Designing an antibody Fv against ketohydroxyglutarate aldolase

How can an antibody grip a surface where acidic side chains, exposed hydrophobic residues and open stretches of backbone lie side by side? Covering the greasy parts helps, but each polar group that loses its water needs a new partner. That is the problem posed by this site on a ketohydroxyglutarate aldolase from Actinomycetota.

The target sequence, which may be a single domain: MTHVSVTVDDGHLAALDGVVEGLRARGMQVDQVLDGLGIITGSVPPDAAGGLAAVAGVASVDEQLGVQLPPPDAPVQ

The starting Fv: VH: EVQLVESGGGLVQPGGSLRLSCAASGFNVRDDIMHWVRQAPGKGLEWVAYIIADINIADYADSVKGRFTISADTSKNTAYLQMNSLRAEDTAVYYCARTEIPPGRNKLRGMDYWGQGTLVTVSS VL: DIQMTQSPSSLSASVGDRVTITCRASQDIRSFLAWYQQKPGKAPKLLIYSASSLQSGVPSRFSGSGSGTDFTLTISSLQPEDFATYYCQQMYGRTFTFGQGTKVEIK

Predicted structure:
């Protein structure tokens, strides 16, 4: 599983339920929904991460290297 | 008990650089949103930047974009604001603040804990 | 950026008065609005989040209402410790813009 953060476009900030359902349909396990900010975090099979960008309402998908390595300014877990 | 302590303020010349620190205790900087908010003498509050260290996402007010960088060192439980190309209008008290990230899906609360502030003066 | 406009910029009031401060957003921010109190020389203190939710430890005389673009902070019976400057703040999208503040002074 690859950890990802999904940024929602401005037009879908008020419609996050649909974006979350679209992400889940593409195999994402959703951990957090930062309502208001339009950021959705979770994990997805490594080969499915590229498909998340096609979900309606997704502006960007950022893969966190934290599955194997922590983020640059996070402590080692 | 949650505490935030800013440091690193001082007098600096225009075009200079300064790094502010926000040492946190009572919670993990990694788990929440850390902010910098400034207040020029006699003026209102101006949001400057935030970071979500756990997912390495940050954003900035237009007035500081390209000049300021927010970061966090979660091993030291400390957030930072690197300020470059300083201008007179950057003179302010700089506060750090946190917003709790609730589990699952919840509305973000406001900035519930603030530091005492550190003064930055940009003057010739 | 979303602009936040408070009114009035200042007001004078007596202990026991009902005080109303308004905040208008330049676009629909749903309920993602917070209110803060700041006293001279002190950091701001969170009063209300999500437009109407009272922060823990804040007296019940403070209340917030509104959604969309128009929001109100009400102090039902002003107390001596309530003389301060009040700020609204939006938390919608990726910016956290403050209003310019409303100073509440003793009459």
């Amino acid at each position: 599983m690859t950890h990802v953060s999904v940024t929602v476009d401005d037009g879908h900030l008020a419609a996050l339920d649909g974006v979350v359902e679209g992400l889940r349909a593409r195999g994402m396990q959703v951990d957090q929904v930062l309502d208001g900010l339009g950021i959705i975090t979770g994990s997805v099979p490594p080969d499915a991460a590229g498909g998340l960008a096609a979900v309606a309402g997704v502006a960007s998908v950022d893969e966190q290297l934290g599955v194997q390595l922590p983020p640059p300014d996070a402590p080692v877990q | 008990e949650v505490q935030l302590v800013e440091s690193g303020g001082g007098l600096v010349q225009p075009g200079g650089s300064l790094r502010l620190s926000c040492a946190a205790s009572g919670f993990n900087v990694r788990d929440d949103i850390m902010h910098w908010v400034r207040q020029a003498p006699g003026k209102g509050l101006e949001w400057v930047a935030y970071i979500i260290a756990d997912i390495n996402i940050a954003d900035y007010a237009d007035s500081v974009k390209g000049r300021f960088t927010i970061s966090a060192d979660t091993s030291k439980n400390t957030a930072y604001l690197q300020m470059n190309s300083l201008r007179a209008e950057d003179t302010a008290v700089y506060y750090c603040a946190r917003t709790e990230i609730p589990p699952g899906r919840n509305k973000l609360r406001g900035m519930d804990y603030w530091g005492q502030g550190t003064l930055v003066t940009v003057s010739s | 950026d979303i602009q936040m406009t408070q009114s009035p910029s200042s007001l004078s009031a007596s202990v026991g008065d009902r005080v109303t401060i308004t905040c208008r957003a330049s676009q629909d921010i749903r309920s993602f609005l917070a209110w803060y109190q700041q006293k001279p020389g002190k950091a701001p203190k969170l009063l209300i989040y999500s437009a109407s939710s009272l922060q823990s430890g804040v007296p019940s005389r403070f209340s917030g209402s509104g959604s969309g673009t128009d929001f109100t902070l009400t102090i039902s019976s002003l107390q001596p410790e309530d003389f301060a400057t009040y700020y609204c703040q939006q938390m919608y999208g990726r910016t956290f813009t403050f209003g310019q503040g409303t100073k509440v002074e003793i009459k």

All complexes here are computer models, so every binding outcome is predicted rather than measured. Antibody residues carry H: for the heavy chain or L: for the light, numbered sequentially along each chain, and residues without a prefix belong to the target. Each round makes replacements in the baseline, the best design so far.

Round 1. What happens with H:N106T, L:R30G and L:Y92W? In CDR-H3, H:N106 only grazes V33 and D35. In CDR-L1, L:R30 forms a salt bridge with D35, hydrogen-bonds to the L13 backbone and touches A14, while L:Y92 in CDR-L3 rests on L13. Prediction: the modelled interface is about as good as before, and the baseline stays. The glycine gives up the arginine's contacts, but H:T106 pairs backbone to backbone with V33 and D35, and L:W92 covers L13, A14 and G36. Gains and losses may cancel.

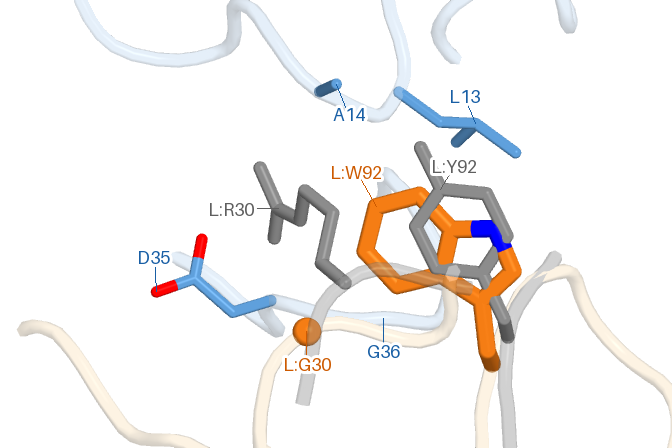
L:Y92W and L:R30G beside L13, A14, D35 and G36, with old side chains gray, new ones orange and target residues blue. Dashes in these pictures mark polar contacts in a single prediction; the text follows the consensus of the predictions, so the two can differ.

Round 2. How do H:Y50D and H:D54S fare in CDR-H2? H:Y50 brushes L37 and I39, and H:D54 just reaches Q64. Prediction: the modelled interaction gets weaker, and both are dropped. H:D50 makes no lasting contact, H:S54 skims Q64 and L65, and the antibody shifts, breaking the bonds from L:R94 to V8, D10 and L37. A carboxylate probably suits the hydrophobic L37 and I39 poorly, though this round does not separate the replacements.

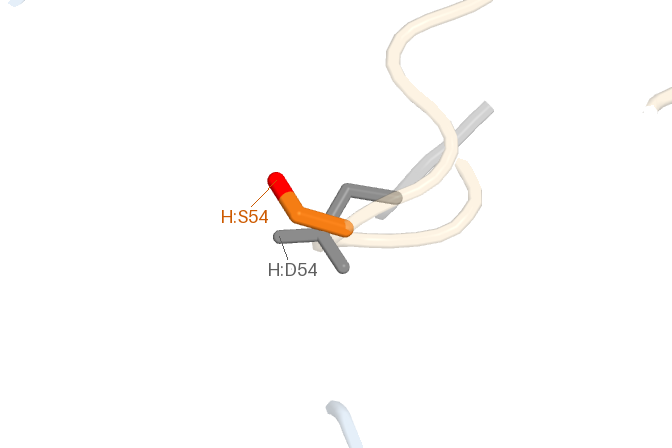
H:D54S, with no target residue near enough to draw.

Round 3. What follows from H:R30S, H:D32Q and H:R105Y? The two CDR-H1 residues have no stable target contact, whereas H:R105 in CDR-H3 forms salt bridges with D17 and D35 and lies against V33. Prediction: affinity is expected to stay about level, so the baseline stands. The tyrosine only grazes V33, and the antibody moves, costing L:R94 its bonds to the V8 and L37 backbone. The contacts do not explain why these losses are tolerated.

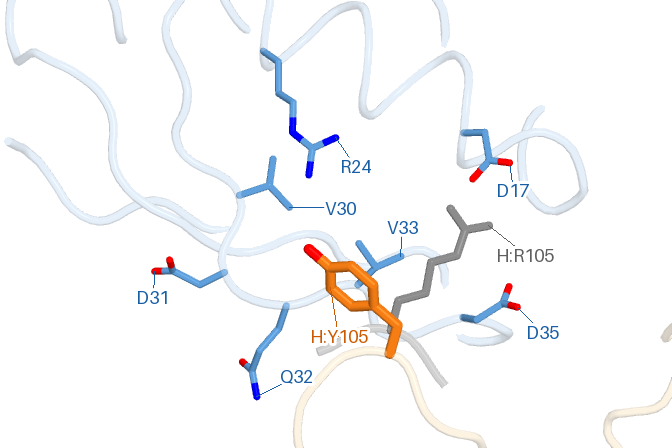
H:R105Y with D17, V33, D35 and neighbouring target residues.

Round 4. What about H:G104F, H:N106P and L:F96Y? H:G104 pairs its backbone with that of V33, H:N106 lightly touches V33 and D35, and L:F96 in CDR-L3 sits against L37. Prediction: the modelled interface deteriorates, and the set is discarded. No reliable binding arrangement emerges. Replacing a flexible glycine and adding a proline, which lacks a backbone NH, could disturb CDR-H3, but no single replacement can be blamed.

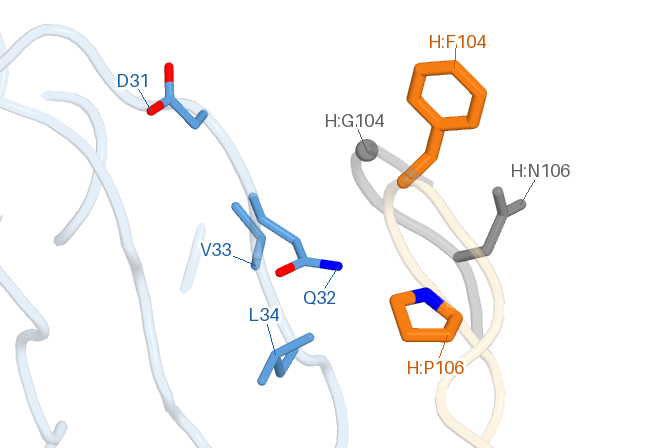
H:G104F and H:N106P alongside D31, Q32, V33 and L34.

Round 5. What do H:L108P and L:F32Y do? H:L108 in CDR-H3 contacts L37, and L:F32 in CDR-L1 lies over D35 and G36. Prediction: modelled binding hardly changes, and neither is kept. The proline meets D35, and the tyrosine retains the old ring's contacts. H:R105 settles against D35 and H:N106 gains backbone bonds with V33 and D35, but L:R30 loses its bonds to L13 and D35. This looks like an even trade.

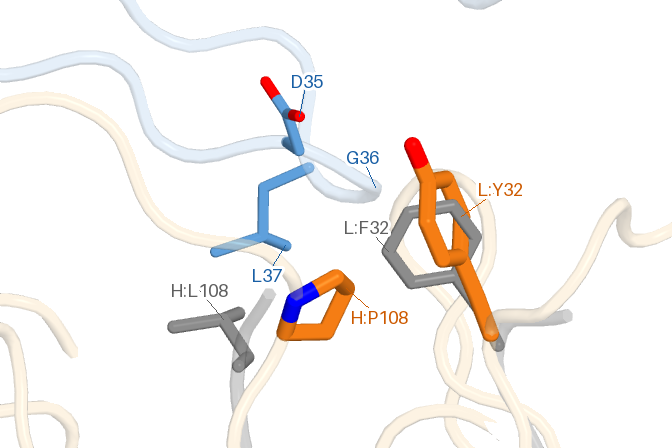
L:F32Y and H:L108P around D35, G36 and L37.

Round 6. How does the complex respond to H:I52F, H:R105Q and H:L108K? H:I52 in CDR-H2 skims L34, L37 and I39, H:R105 pairs with D17 and D35, and H:L108 leans on L37. Prediction: this variant is predicted to bind far more weakly and is rejected. Its placement on the target is uncertain. Crowding by the ring, lost charge pairing and a lysine beside a hydrophobic patch are all possible causes.

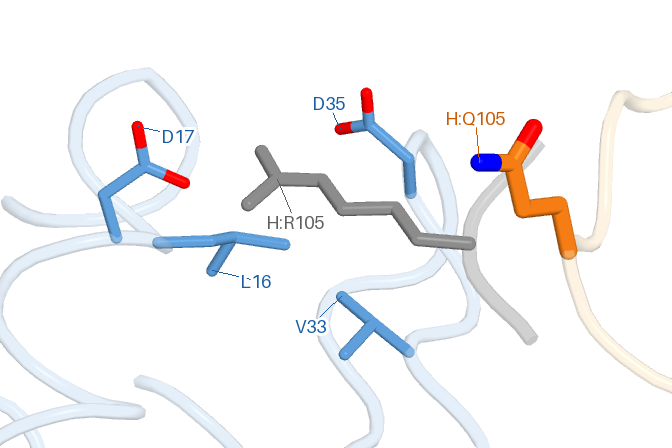
H:R105Q near L16, D17, V33 and D35.

Round 7. Where do H:A53T, H:I55V and L:Y92L lead? In CDR-H2, H:A53 has no regular partner, while H:I55 fits against S5, T41 and Q64. L:Y92 touches L13. Prediction: the set is expected to reduce affinity and is left behind. H:T53 still makes no steady contact, the shorter valine loses Q64, and L:L92 touches L13 and G36. The antibody shifts, bringing H:Y50 onto L37 but breaking the backbone bond between H:G104 and V33. The losses plausibly outweigh the new packing.

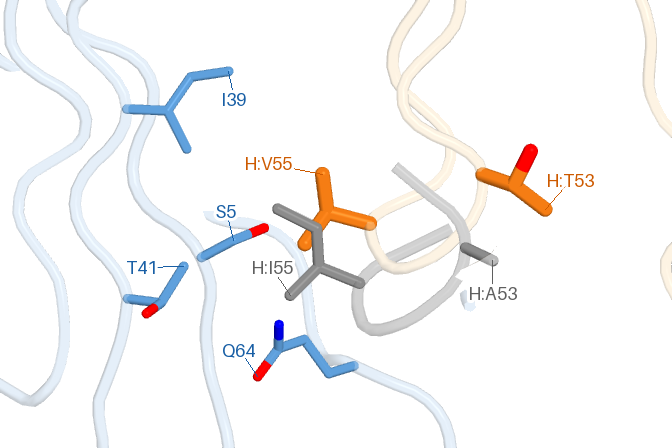
H:I55V and H:A53T with S5, I39, T41 and Q64.

Round 8. What if H:D54S is paired with L:F32Y? The aspartate grazes Q64, and the phenylalanine covers D35 and G36. Prediction: the modelled interaction is about as strong as before, leaving the baseline in place. The serine still grazes Q64, and the tyrosine adds a hydrogen bond to D35 as the antibody shifts. That bond may merely replace one with water. Tolerance of H:D54S here points to H:Y50D as the likelier problem in round 2.

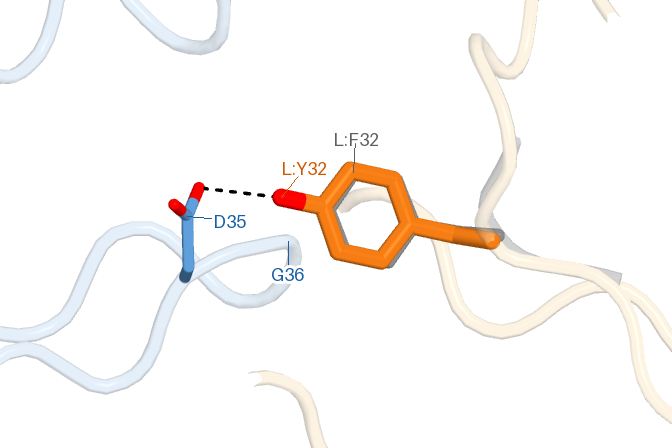
L:F32Y next to D35 and G36.

Round 9. What does L:R94W do alone? This CDR-L3 arginine forms a salt bridge with D10 and hydrogen-bonds to the backbone of V8 and L37. Prediction: the modelled interface deteriorates, so arginine stays. The variant has no dependable docking position. Tryptophan lacks the charge and the spread of hydrogen-bond donors that probably let arginine serve an acid and backbone carbonyls at once.

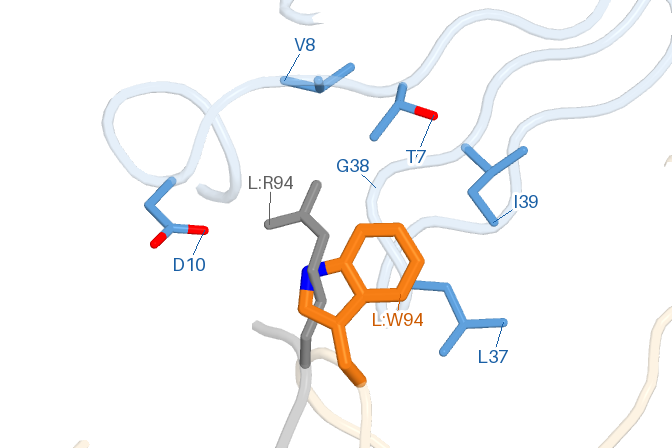
L:R94W among T7, V8, D10, L37, G38 and I39.

Round 10. What happens when H:P102W joins H:L108P and L:F32Y? H:P102 in CDR-H3 scarcely reaches Q32, H:L108 contacts L37, and L:F32 covers D35 and G36. Prediction: the design is predicted to bind much more tightly, and all three enter the baseline. The H:W102 backbone hydrogen-bonds to Q32, H:Y50 closes onto L37, and H:N106 pairs with the V33 backbone. As in round 5, H:P108, H:R105 and L:Y32 gather against D35 while L:R30 loses its polar bonds. That round lacked only H:P102W, so this replacement makes the difference in this combination. Removing proline frees a backbone NH and may let the loop settle better.

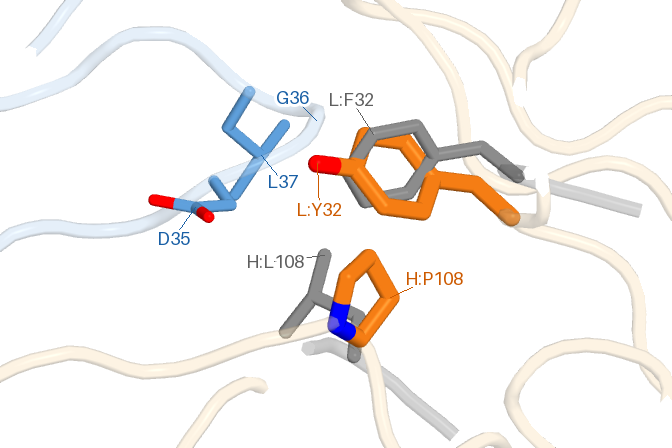
L:F32Y and H:L108P beside D35, G36 and L37.

Round 11. How do L:Y32D and L:R94K compare with this baseline? The tyrosine lies over D35 and G36, and the arginine holds D10 and the V8 backbone. Prediction: the modelled interaction gets weaker, and neither is adopted. L:D32 only brushes G36, L:K94 keeps V8 but loses D10, and L:R30 leaves A14 as the antibody moves. Repulsion from D35 and lysine's shorter reach could both contribute.

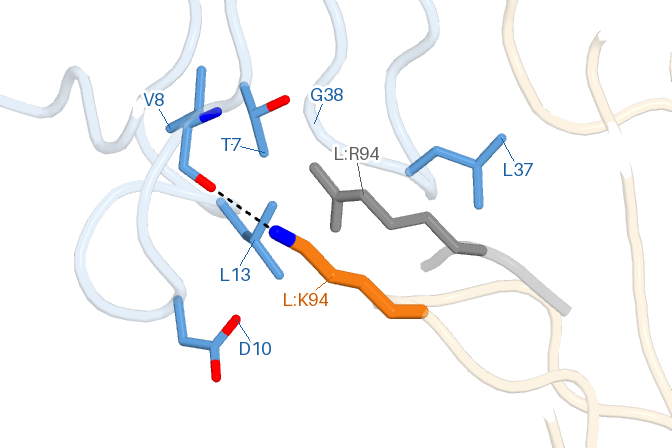
L:R94K with V8, D10, L37 and nearby target residues.

Round 12. What comes of H:R105K and L:Y32F? The arginine bridges D17 and D35 and rests on V33, while the tyrosine covers D35 and G36. Prediction: the pair is expected to reduce affinity, and the baseline holds. Phenylalanine keeps the ring contacts, but lysine finds no stable partner. The antibody shifts, regaining the salt bridge from L:R30 to D35 and some packing, but losing CDR-H3 bonds to D31 and Q32 and the H:Y50 contact with L37. The lysine seems the likelier cause, suggesting that positive charge alone is insufficient there.

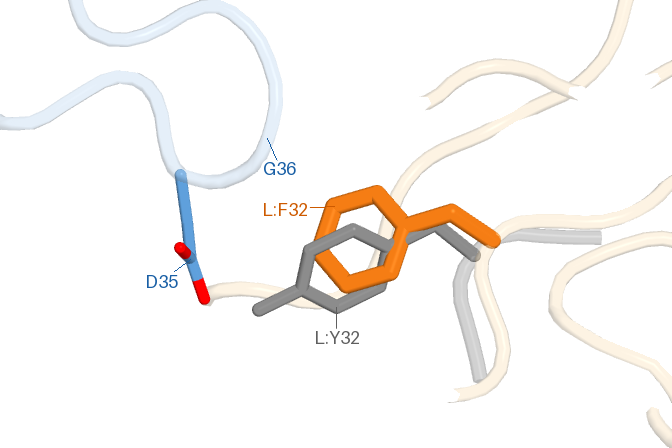
L:Y32F beside D35 and G36.

Round 13. What is the effect of H:I57R? This CDR-H2 isoleucine rests against I39. Prediction: the modelled interface improves, and the replacement joins the baseline. Arginine keeps the I39 contact and adds a hydrogen bond to T7, probably because its hydrocarbon stem can stand in for isoleucine while its polar tip reaches farther. The bond from H:W102 to Q32 disappears, so that bond may not be the whole explanation for round 10.

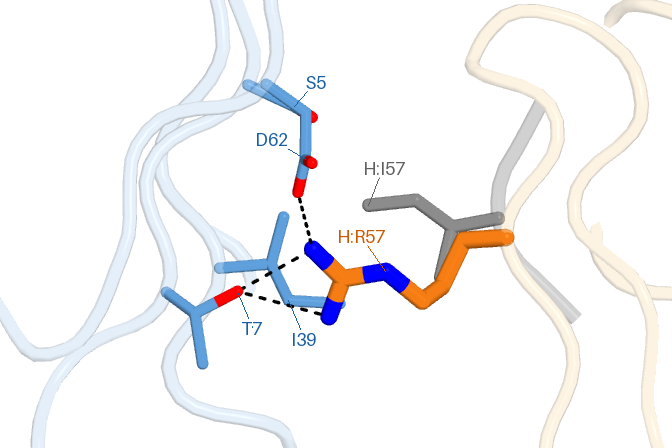
H:I57R with S5, T7, I39 and D62.

Round 14. How do H:I33V, H:P103S and L:R94T fare together? H:I33 in CDR-H1 grazes L37, H:P103 in CDR-H3 skims D31 and Q32, and L:R94 links V8, D10 and L37. Prediction: the modelled interaction gets much weaker, and none is retained. No trustworthy arrangement is found. Threonine is neutral and probably too short to span the arginine's partners, although the other replacements may add to the loss.

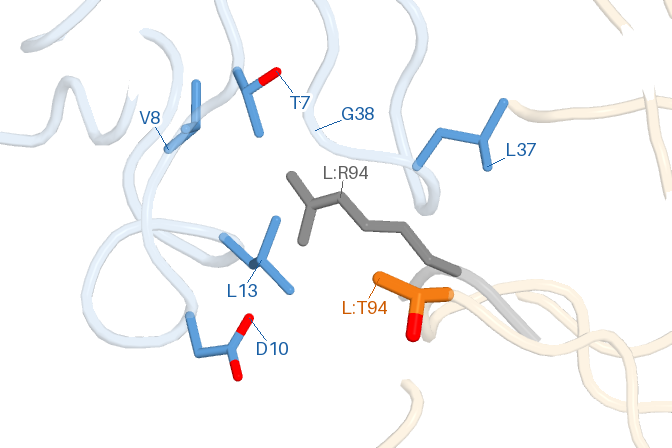
L:R94T near V8, D10 and L37, with the variant overlaid on the baseline's binding position.

Round 15. What does L:M91N change? This CDR-L3 methionine makes only glancing contact with G36 and L37. Prediction: expected affinity is essentially unchanged, and methionine remains. Asparagine brushes only G36, and L:Y32 loses a hydrogen bond that it makes to D35 in the current baseline. As in round 8, that bond appears to matter little.

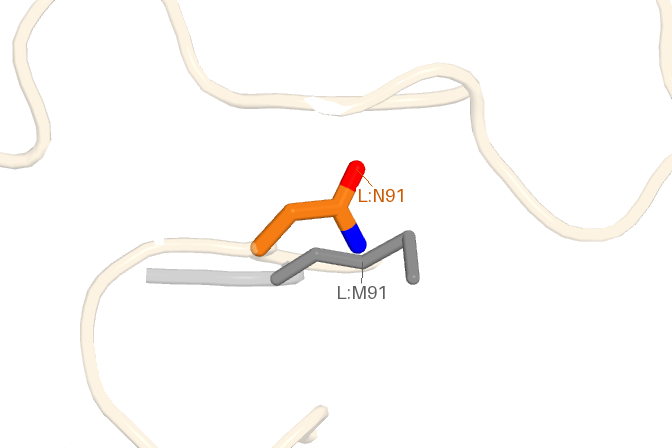
L:M91N, with no target residue close enough to show.

Round 16. What results from L:R30F and L:R94W? L:R30 now just rests on A14, while L:R94 engages D10 and the V8 and L37 backbone. Prediction: the modelled interface deteriorates sharply, and both arginines stay. Phenylalanine preserves the A14 contact. Tryptophan lies against T7 and L37 and keeps the L37 backbone bond, but loses V8 and D10, and the bond from L:Y32 to D35 also breaks. Given round 9, L:R94W probably accounts for much of the decline.

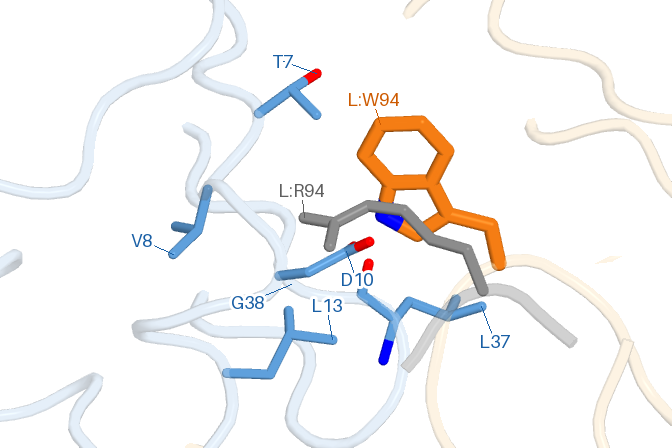
L:R94W surrounded by T7, V8, D10, L13, L37 and G38.

Round 17. What about H:E100K with L:G93W? H:E100 in CDR-H3 has no lasting target contact, and L:G93 in CDR-L3 pairs its backbone with that of G36. Prediction: together they are expected to enhance affinity, and both enter the baseline. The tryptophan settles on L13, L:R94 takes over the backbone bond with G36, L:Y92 reaches G36, and H:W102 regains Q32. H:K100 has no steady partner, but reversing its charge may suit the acidic target. Either that or covering L13 could explain the gain.

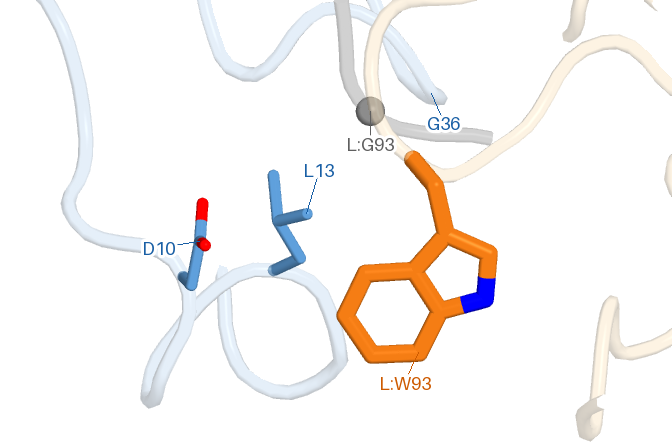
L:G93W beside D10, L13 and G36.

Round 18. How does the design respond to H:R105L and H:P108W? The arginine pairs with D17 and D35 and lies along V33 and D35, while the proline touches D35. Prediction: the variant is predicted to bind far more weakly and is set aside. Leucine keeps the packing without the salt bridges, and tryptophan finds no stable contact. H:I101 gains Q32, but H:W102 loses its bond there and L:Y92 leaves L13. Since round 3 tolerated losing those salt bridges, a change in loop shape may also matter, or this baseline may depend on them more.

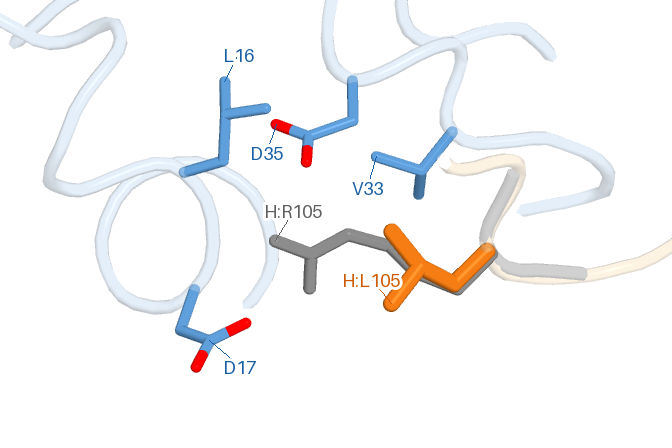
H:R105L with L16, D17, V33 and D35.

The best design is the baseline from round 17, carrying H:I57R, H:E100K, H:P102W, H:L108P, L:F32Y and L:G93W. It is predicted to bind much more tightly than the starting Fv, and its interface is modelled with confidence.

Its sequence: VH: EVQLVESGGGLVQPGGSLRLSCAASGFNVRDDIMHWVRQAPGKGLEWVAYIIADINRADYADSVKGRFTISADTSKNTAYLQMNSLRAEDTAVYYCARTKIWPGRNKPRGMDYWGQGTLVTVSS VL: DIQMTQSPSSLSASVGDRVTITCRASQDIRSYLAWYQQKPGKAPKLLIYSASSLQSGVPSRFSGSGSGTDFTLTISSLQPEDFATYYCQQMYWRTFTFGQGTKVEIK

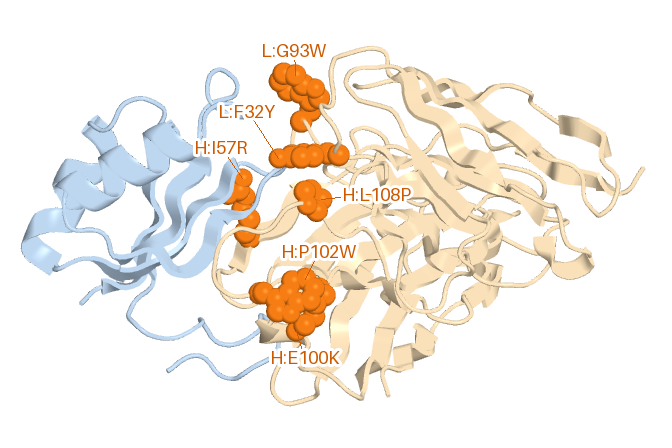
The final complex, with the target pale blue, the antibody pale orange and side chains that differ from the start as orange spheres.

What, then, does this target want? The predictions most consistently favor arginine at L:94, where it reaches D10 and the V8 and L37 backbone. They also lean toward arginine at H:105, facing D17 and D35, although one combination tolerates tyrosine. At H:57 they favor a long side chain with a polar tip that serves both I39 and T7.

Along D31 to D35, the favored CDR-H3 bonds through its backbone, using H:W102, H:G104 and H:N106, with H:P108 and the ring of L:Y32 against D35. Aromatic residues cover the exposed leucines, H:Y50 and L:F96 on L37 and L:Y92 and L:W93 on L13, while H:I55 fits against S5 and T41.

The predictions argue against replacing L:R94, even with lysine. More tentatively, because those replacements come in groups, they discourage acids at H:50 and L:32, lysine, glutamine or leucine at H:105, lysine or tryptophan at H:108, and bulk or proline where H:G104 and H:N106 pair with the target's backbone.